# Nanobody design against a VOC domain-containing protein

Target, a VOC domain-containing protein: MKILQTLSRLYVNDLTSALEFHEELLGSPAAMRFKIPQIGLELAQIENILLIAGSDEALKPFRSTQATFLVDSLDEFKAYLEEKGAEILRGPNKVPTGKNMTVKHPDGSIVEYVEHSNRPENKK

Starting nanobody binder, numbered sequentially along the chain: QVKLQQSGGGLVQPGGSLRLSCAASESIGSLSVMGWYRQAPGNQRELVATITSDGSTNYADSVKGRFTISRDNAKNTVYLQMNNLEPGDTAVYYCNLDLTAVPLLSAPYWGQGTQVTVSS

The predicted pose of the binder on its target:
């Protein structure tokens, strides 16, 4: 049971300007960029930053979630978190990229947990 | 701007049946999970059932064999058939839709809630 990466969520209204700023600040290009026109959002990952861009209305359902944790096993984390008094707010849900869930920790913080599918496996 | 409109619910005697419906206002992408959660007064919201766009289902143990979730992808609608209702099923039922084809972000949309009351 291992957290592979933690991502801080930054909610912004314009991805282009925020991306230029953060790429220069961190000295790295975005590792991933993705558009979700159905809900009016765009997102980009730069190292440990997840930029989530859209109108204030489009962002509203997401603003309470404070971080995204990439994990090796979602099911093991679910069992552990429930034993520690956390509340599973949503999921687990299976998706083409793997599995995800939203968790309220005992301290009230809200985090999305994501397990990526390795099919085909990322080979080194 | 995804909106979920719920219908159904009401008062029913123990052993009775109800059917809940929830329609999404927008055509959602090829991968979404729809579902039902419920909350009784003084309790946390709990999962009842989920269904993926390809039809895979998941049920809470407390409702297995009594409740059936189904969806009509052409109408962006999810249904919950509730049979053999018990007083313990009394709660506000919330429809949920997640657009989960996004690699690092889910889209948790909720319906307005529908009261179900099981009372003699």
């Amino acid at each position: 049971m291992k957290i592979l990466q933690t991502l801080s969520r930054l909610y912004v209204n314009d991805l282009t300007s925020a991306l230029e700023f953060h790429e220069e600040l961190l000295g790295s290009p975005a590792a991933m960029r993705f558009k979700i026109p159905q809900i009016g959002l765009e997102l980009a990952q730069i190292e440990n930053i997840l930029l989530i861009a859209g109108s204030d209305e489009a962002l509203k359902p997401f603003r309470s979630t404070q971080a995204t944790f990439l994990v090796d096993s979602l099911d093991e984390f679910k069992a552990y978190l429930e034993e520690k008094g956390a509340e599973i707010l949503r999921g687990p849900n299976k998706v083409p990229t793997g599995k995800n869930m939203t968790v309220k920790h005992p301290d009230g913080s809200i985090v999305e947990y994501v397990e990526h599918s390795n099919r085909p496996e990322n080979k080194k | 701007q995804v909106k979920l409109q719920q219908s159904g619910g009401g008062l029913v005697q123990p052993g009775g049946s109800l059917r809940l419906s929830c329609a999404a206002s927008e055509s959602i992408g090829s991968l979404s999970v729809m579902g039902w959660y419920r909350q009784a007064p003084g309790n946390q919201r709990e999962l009842v059932a989920t269904i993926t766009s390809d039809g895979s289902t998941n049920y809470a143990d407390s409702v297995k064999g009594r409740f059936t979730i189904s969806r009509d992808n052409a109408k962006n609608t999810v249904y919950l058939q509730m049979n053999n209702l018990e007083p313990g099923d009394t709660a506000v039922y919330y429809c949920n839709l997640d657009l989960t084809a996004v690699p690092l972000l889910s889209a948790p949309y909720w319906g307005q809630g529908t009261q179900v009351t099981v009372s003699s």

All structures and binding outcomes here are computed predictions, not assay measurements.

## Trial 1

What does p.Pro103Gly, in the binder's CDR3 loop, do to complex formation?

It is predicted to leave complex formation about the same. Pro103 rests against target Met32 and Phe34, whereas glycine makes a backbone hydrogen bond to target His116. Binder Leu104 also gains a backbone hydrogen bond to target Thr68 but loses target Leu7. These changes may cancel out. The starting design remains the parent, the best design so far and the basis for the next trial.

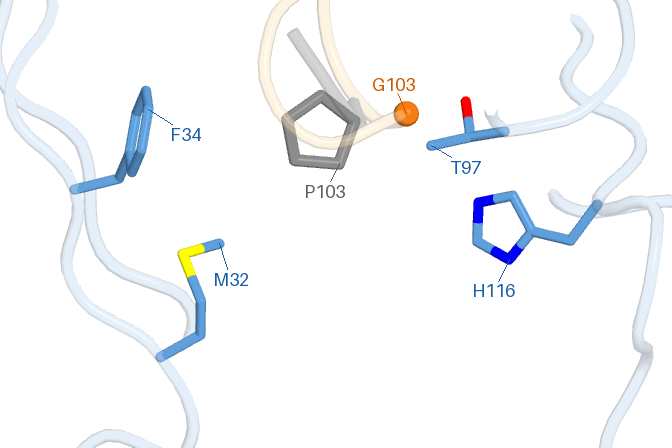
Replacement p.Pro103Gly, with the old residue in gray, the new in orange, and target Met32, Phe34 and His116 in blue. The close-ups each come from a single predicted structure, whose polar contacts are dashed; the description keeps to bonds found in a majority of the models.

## Trial 2

Is the combined effect of p.Leu31Phe in CDR1 and p.Ala101Val and p.Val102Leu in CDR3 on affinity positive, negative, or null?

The predicted effect is positive. Binder Leu31 has no lasting contact, but phenylalanine reaches target Val95 and Pro96. Ala101 only grazes target Phe34, while valine settles against target Ile36. Leu102 merely brushes Phe34, where Val102 lies against both Phe34 and Ile36. Binder Pro103 also gains packing with target His116. Added hydrophobic contact plausibly helps, though no single replacement can be credited here. All three enter the parent.

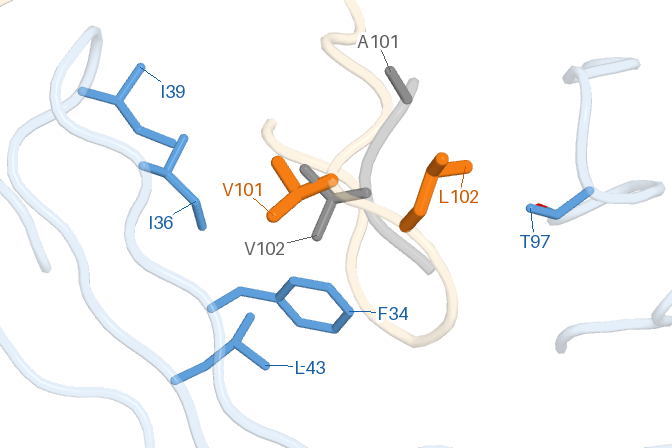
Replacements p.Val102Leu and p.Ala101Val beside target Phe34, Ile36 and Leu43.

## Trial 3

Would a variant with p.Gly29Arg in CDR1 and p.Leu105Lys and p.Ser106Arg in CDR3 bind better or worse than the parent?

It is predicted to bind far worse and is dropped. In the parent, Gly29 has no stable contact, Leu105 sits against target Leu43 and Phe62, and Ser106 hydrogen-bonds to target Arg90 and Glu112. The variant cannot be placed reliably on the target. Lysine in a hydrophobic patch and arginine beside target Arg90 are both plausible liabilities, but their effects are not separated.

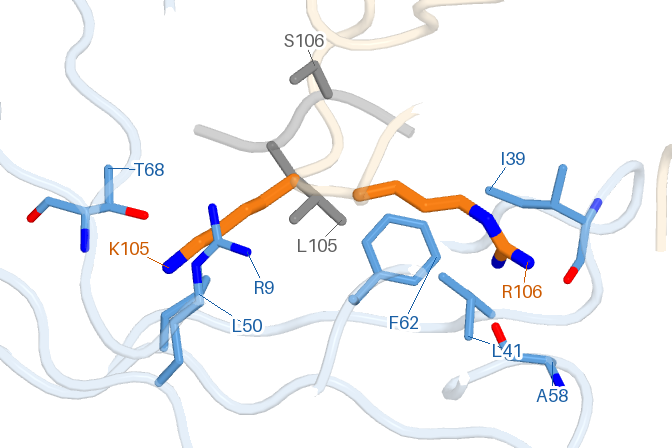
Replacements p.Leu105Lys and p.Ser106Arg overlaid on the parent's pose, with target Arg9, Leu50 and Phe62.

## Trial 4

How does p.Pro103Gly affect complex formation in the present parent?

Complex formation is predicted to be favoured, and Gly103 is kept. Glycine gives up proline's packing against target His116 but retains the backbone hydrogen bond to it. Binder Val101 gains target Leu43 and binder Leu102 gains target Met32, although binder Leu104 loses target Leu7 and Leu70. A freer backbone may let the neighbours introduced in trial 2 settle, which would explain the contrast with trial 1.

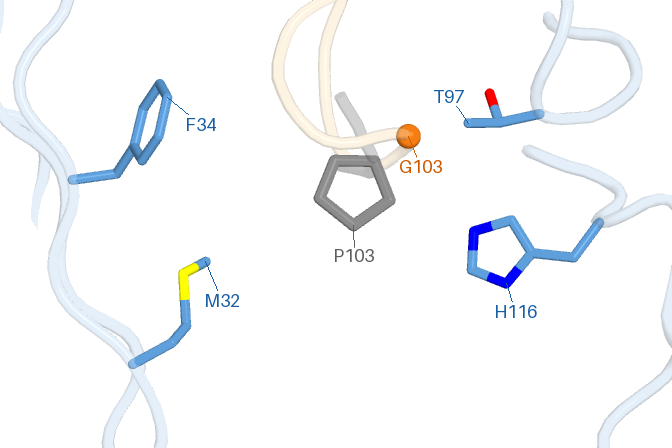
Replacement p.Pro103Gly beside target Met32, Phe34 and His116.

## Trial 5

Does p.Phe31Trp in CDR1 have a positive, negative, or null effect on affinity?

Its computed effect is negative, so Phe31 stays. Phenylalanine lies against target Val95 and Pro96, whereas tryptophan only skims Pro96. Binder Ser106 also loses its hydrogen bond to target Arg90, and binder Pro108 leaves target Phe62. The larger ring may fit poorly enough to shift CDR3.

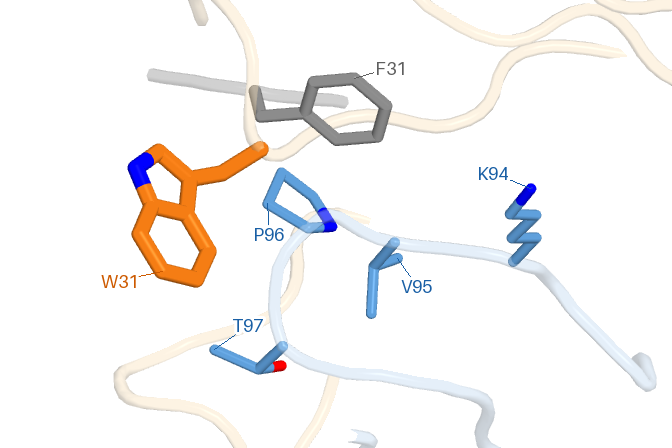
Replacement p.Phe31Trp beside target Val95 and Pro96.

## Trial 6

With p.Thr100Val, p.Val101Met and p.Ala107Pro in CDR3, would the nanobody bind better or worse than the parent?

Predicted binding is far worse, and none of the three is kept. In the parent, Thr100 contacts target Val95, Val101 contacts target Ile36 and Leu43, and Ala107 contacts target Phe62. No dependable arrangement emerges for the variant. The lost hydroxyl, the longer side chain or proline's backbone constraint could each disturb the loop.

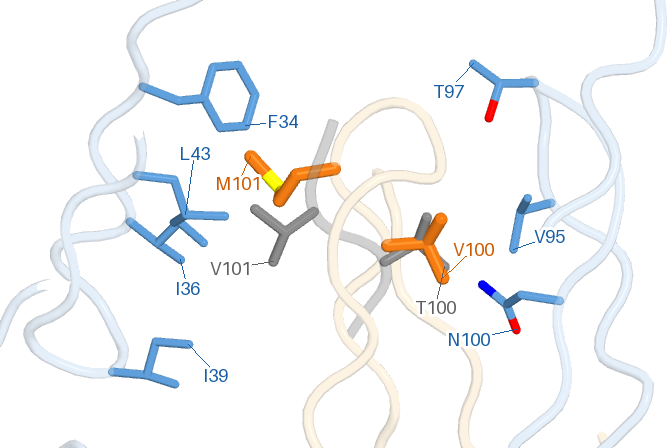
Replacements p.Val101Met and p.Thr100Val beside target Ile36, Leu43 and Val95.

## Trial 7

What happens to complex formation with p.Leu105Met in CDR3?

It is predicted to be favoured, and Met105 joins the parent. Methionine preserves leucine's contacts with target Leu43 and Phe62 and adds target Arg9 and Ile52. Its longer, unbranched chain probably reaches further into this largely hydrophobic patch while bending to fit it.

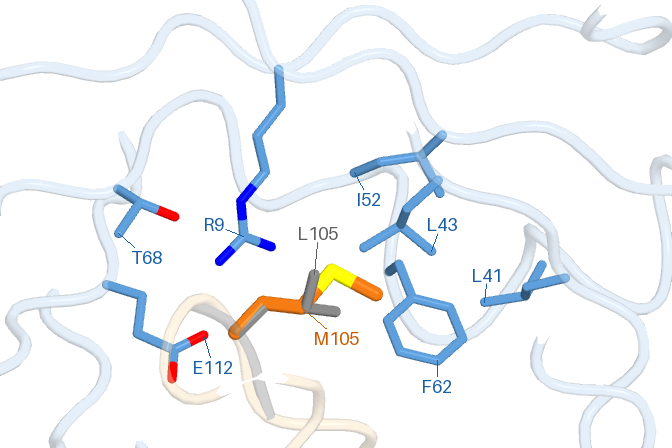
Replacement p.Leu105Met among target Arg9, Leu43, Ile52 and Phe62.

## Trial 8

Is the effect of p.Asp98Trp in CDR3 on affinity positive, negative, or null?

The prediction is strongly negative, so Asp98 stays. Aspartate forms a salt bridge with target Arg90, while the tryptophan variant has no trustworthy bound structure. A bulky, neutral ring cannot pair with the arginine's charge and may also crowd nearby residues.

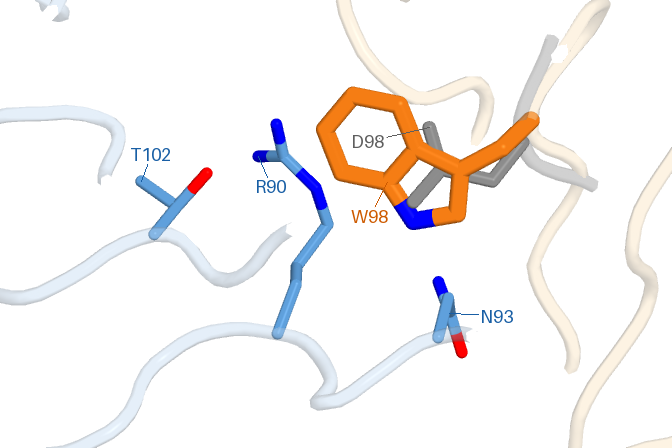
Replacement p.Asp98Trp overlaid on the parent's pose, with target Arg90, Asn93 and Thr102.

## Trial 9

Would the CDR3 variant p.Met105Tyr bind better or worse than the parent?

It is expected to bind far worse, and Met105 is retained. Methionine fits among target Arg9, Leu43, Ile52 and Phe62, but with tyrosine the binder's placement becomes uncertain. Since leucine and methionine are both accommodated, the site may lack room for a rigid ring or a partner for its hydroxyl.

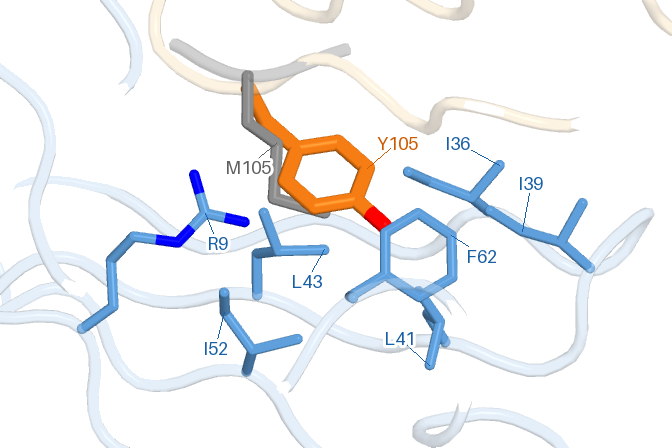
Replacement p.Met105Tyr among target Arg9, Leu43, Ile52 and Phe62.

## Trial 10

How does complex formation respond to p.Asn58Asp in CDR2?

It is predicted to be disfavoured, so the parent stands. Asn58 grazes target Pro92, and aspartate holds no lasting contact. Binder Phe31 shifts from target Val95 to Thr97, while binder Thr100 gains a hydrogen bond to target Asn100. An unpaired charge may be costly, but these contacts do not clearly explain the result.

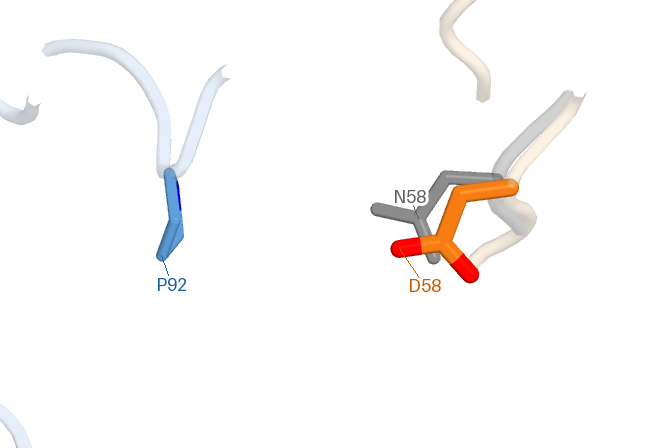
Replacement p.Asn58Asp beside target Pro92.

## Trial 11

Is p.Gly103His in CDR3 positive, negative, or null for affinity?

The modelled effect is negative, and Gly103 stays. Histidine keeps the backbone hydrogen bond to target His116 and adds packing against target Thr97 and His116, so lost contacts are not the explanation. As in trial 4, glycine's backbone freedom may be worth more than a side chain's packing.

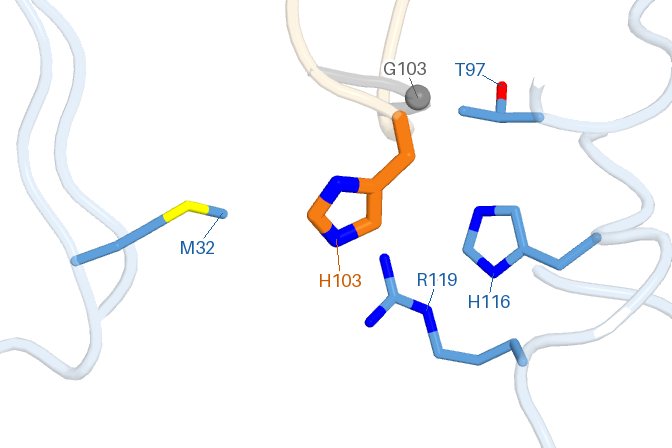
Replacement p.Gly103His beside target Thr97 and His116.

## Trial 12

Would the CDR2 variant p.Thr50Val bind the target better or worse than the parent?

Binding is predicted to be worse, so Thr50 remains. Threonine lightly touches target Asn93, whereas valine has no steady partner. Binder Tyr37, in the framework, loses its packing with target Arg90 and its hydrogen bond to the backbone of target Gly91, and binder Phe31 loses target Val95. New contacts elsewhere with target Ile39, Ala58 and Asn100 apparently fail to compensate. The threonine hydroxyl may help position this face of the nanobody.

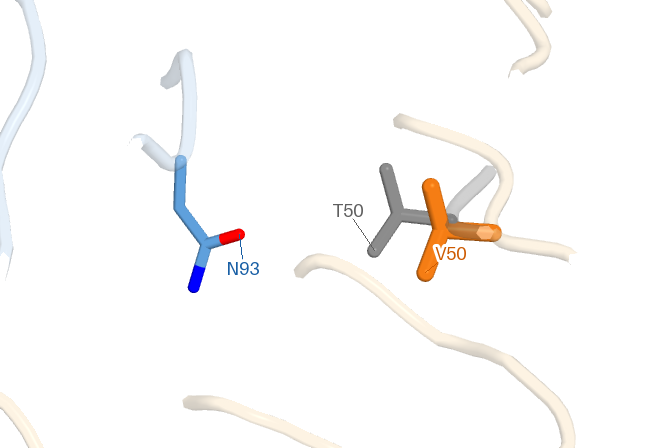
Replacement p.Thr50Val beside target Asn93.

## Trial 13

What is the outcome of p.Leu102Ile in CDR3 for complex formation?

Complex formation is predicted to be disfavoured, and Leu102 is retained. Leucine spans target Met32 and Phe34, but isoleucine holds only Phe34. Binder Leu104 regains target Leu7 and Leu70, seemingly too little to offset the change. Branching closer to the backbone may keep the side chain from reaching Met32.

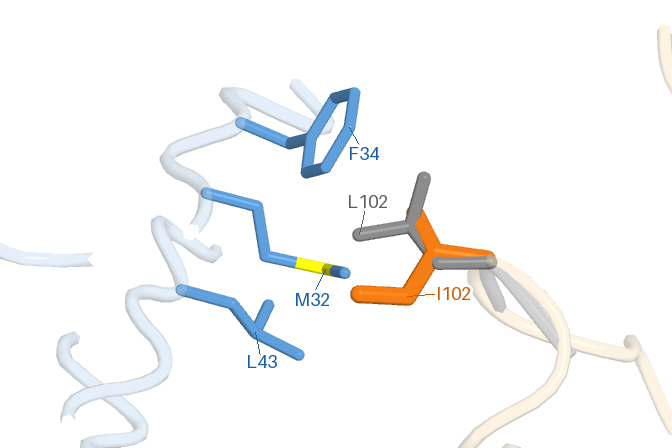
Replacement p.Leu102Ile beside target Met32, Phe34 and Leu43.

## Trial 14

Does p.Val101Ala in CDR3 affect affinity positively, negatively, or not at all?

The predicted effect is strongly negative, so Val101 stays. Valine nestles against target Ile36 and Leu43, which alanine's methyl group scarcely reaches. Binder Phe31 also loses target Val95. By reversing just one replacement from trial 2, this trial shows that Val101 matters in the present parent, probably because it fills a hydrophobic gap.

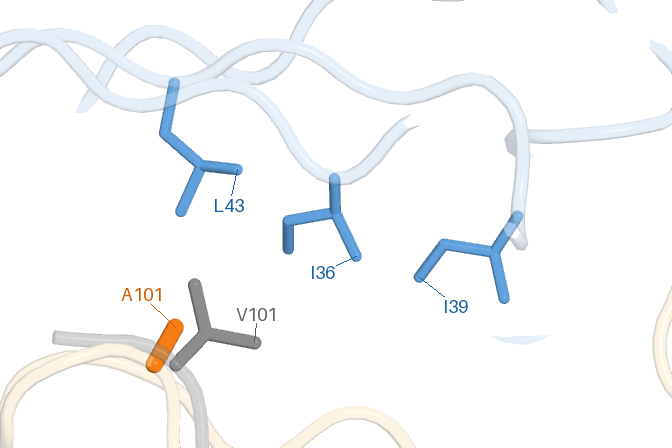
Replacement p.Val101Ala beside target Ile36, Ile39 and Leu43.

## Trial 15

Would the CDR2 variant p.Thr52Gln bind better or worse than the parent?

Its computed binding is far worse, and Thr52 is kept. Threonine just brushes target Lys94, while the longer glutamine lies against it. Binder Leu99 gains target Ile39 and binder Thr100 hydrogen-bonds to target Asn100, but binder Phe31 loses target Val95. The extra length may displace the neighbouring CDR1 contact, though the contacts alone do not account for so large a decline.

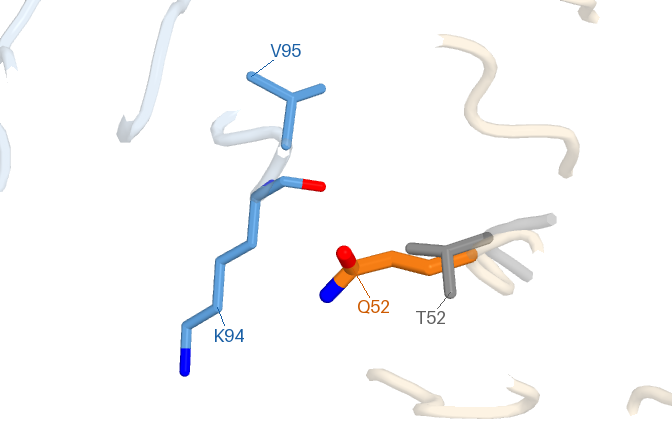
Replacement p.Thr52Gln beside target Lys94 and Val95.

## Trial 16

What does p.Phe31Met in CDR1 do to complex formation?

It is predicted to leave complex formation essentially unaffected, so the parent keeps Phe31. Methionine covers target Val95 and Pro96, as phenylalanine does, and adds target Thr97. Binder Gln44 and Thr100 gain hydrogen bonds to target Glu87 and Asn100, respectively, with no clear benefit. Covering the patch seems to matter more than having an aromatic ring.

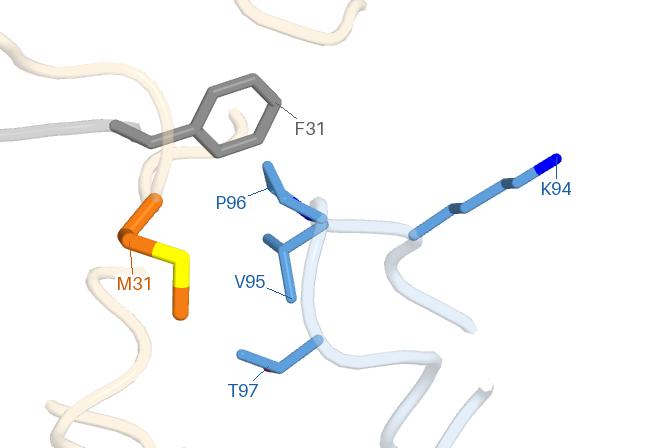
Replacement p.Phe31Met beside target Val95, Pro96 and Thr97.

## Trial 17

Is the effect of p.Leu104Ser in CDR3 on affinity positive, negative, or null?

It is predicted to be strongly negative, and Leu104 stays. Leucine rests against target Leu50 while its backbone hydrogen-bonds to target Thr68. Serine loses both and only skims target Glu112, Val114 and His116. Other CDR3 residues gain contacts with target Ile39, Leu43 and Phe62, suggesting that the loop shifts without its hydrophobic anchor.

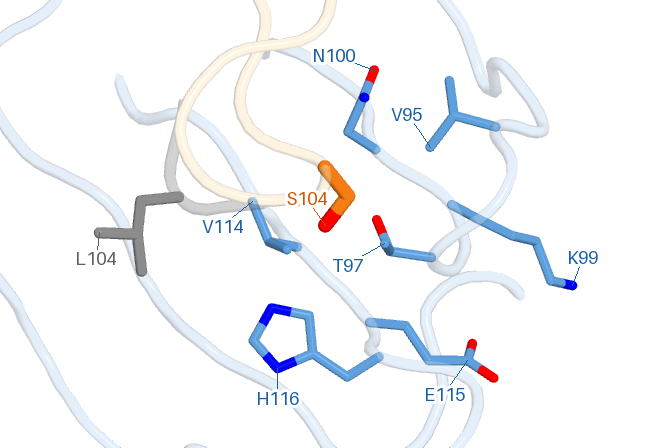
Replacement p.Leu104Ser, with the parent overlaid on the variant's pose, near target Val114 and His116.

## What this target wants from a binder

The best design overall: QVKLQQSGGGLVQPGGSLRLSCAASESIGSFSVMGWYRQAPGNQRELVATITSDGSTNYADSVKGRFTISRDNAKNTVYLQMNNLEPGDTAVYYCNLDLTVLGLMSAPYWGQGTQVTVSS

It carries p.Leu31Phe, p.Ala101Val, p.Val102Leu, p.Pro103Gly and p.Leu105Met. It is predicted to bind far better than the starting nanobody, and its interface is modelled with confidence.

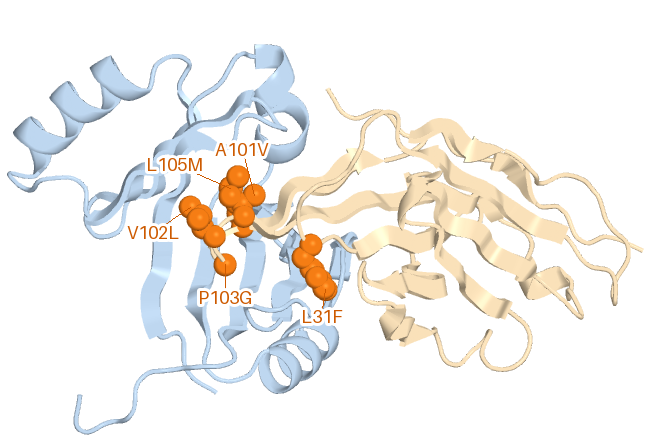
The final complex, with the target in pale blue, the binder in pale orange and side chains that differ from the start as orange spheres.

The predictions favour a closely fitted, hydrophobic CDR3. Binder Val101 meets target Ile36 and Leu43, Leu102 spans target Met32 and Phe34, Leu104 rests on target Leu50, and Met105 reaches among target Arg9, Leu43, Ile52 and Phe62. With these neighbours, glycine is preferred at binder position 103, probably for its flexibility.

They also favour keeping the polar network around target Arg90: a salt bridge from binder Asp98, hydrogen bonds from binder Ser106 to target Arg90 and Glu112, and one from binder Tyr37 to the backbone of target Gly91. In CDR1, position 31 suits phenylalanine or methionine, either of which covers target Val95 and Pro96.

On the binder, the predictions argue against shrinking positions 101 or 104, moving the branch at 102, and placing tryptophan at 31 or 98, histidine at 103 or tyrosine at 105. Positive charge at 105 and 106 is suspect, though tested only in combination. Binder Thr50, Thr52 and Asn58 each fare better than the replacement tried, despite hardly touching the target. Extra contacts alone do not ensure better predicted binding, and the fit of the whole interface appears to count for more.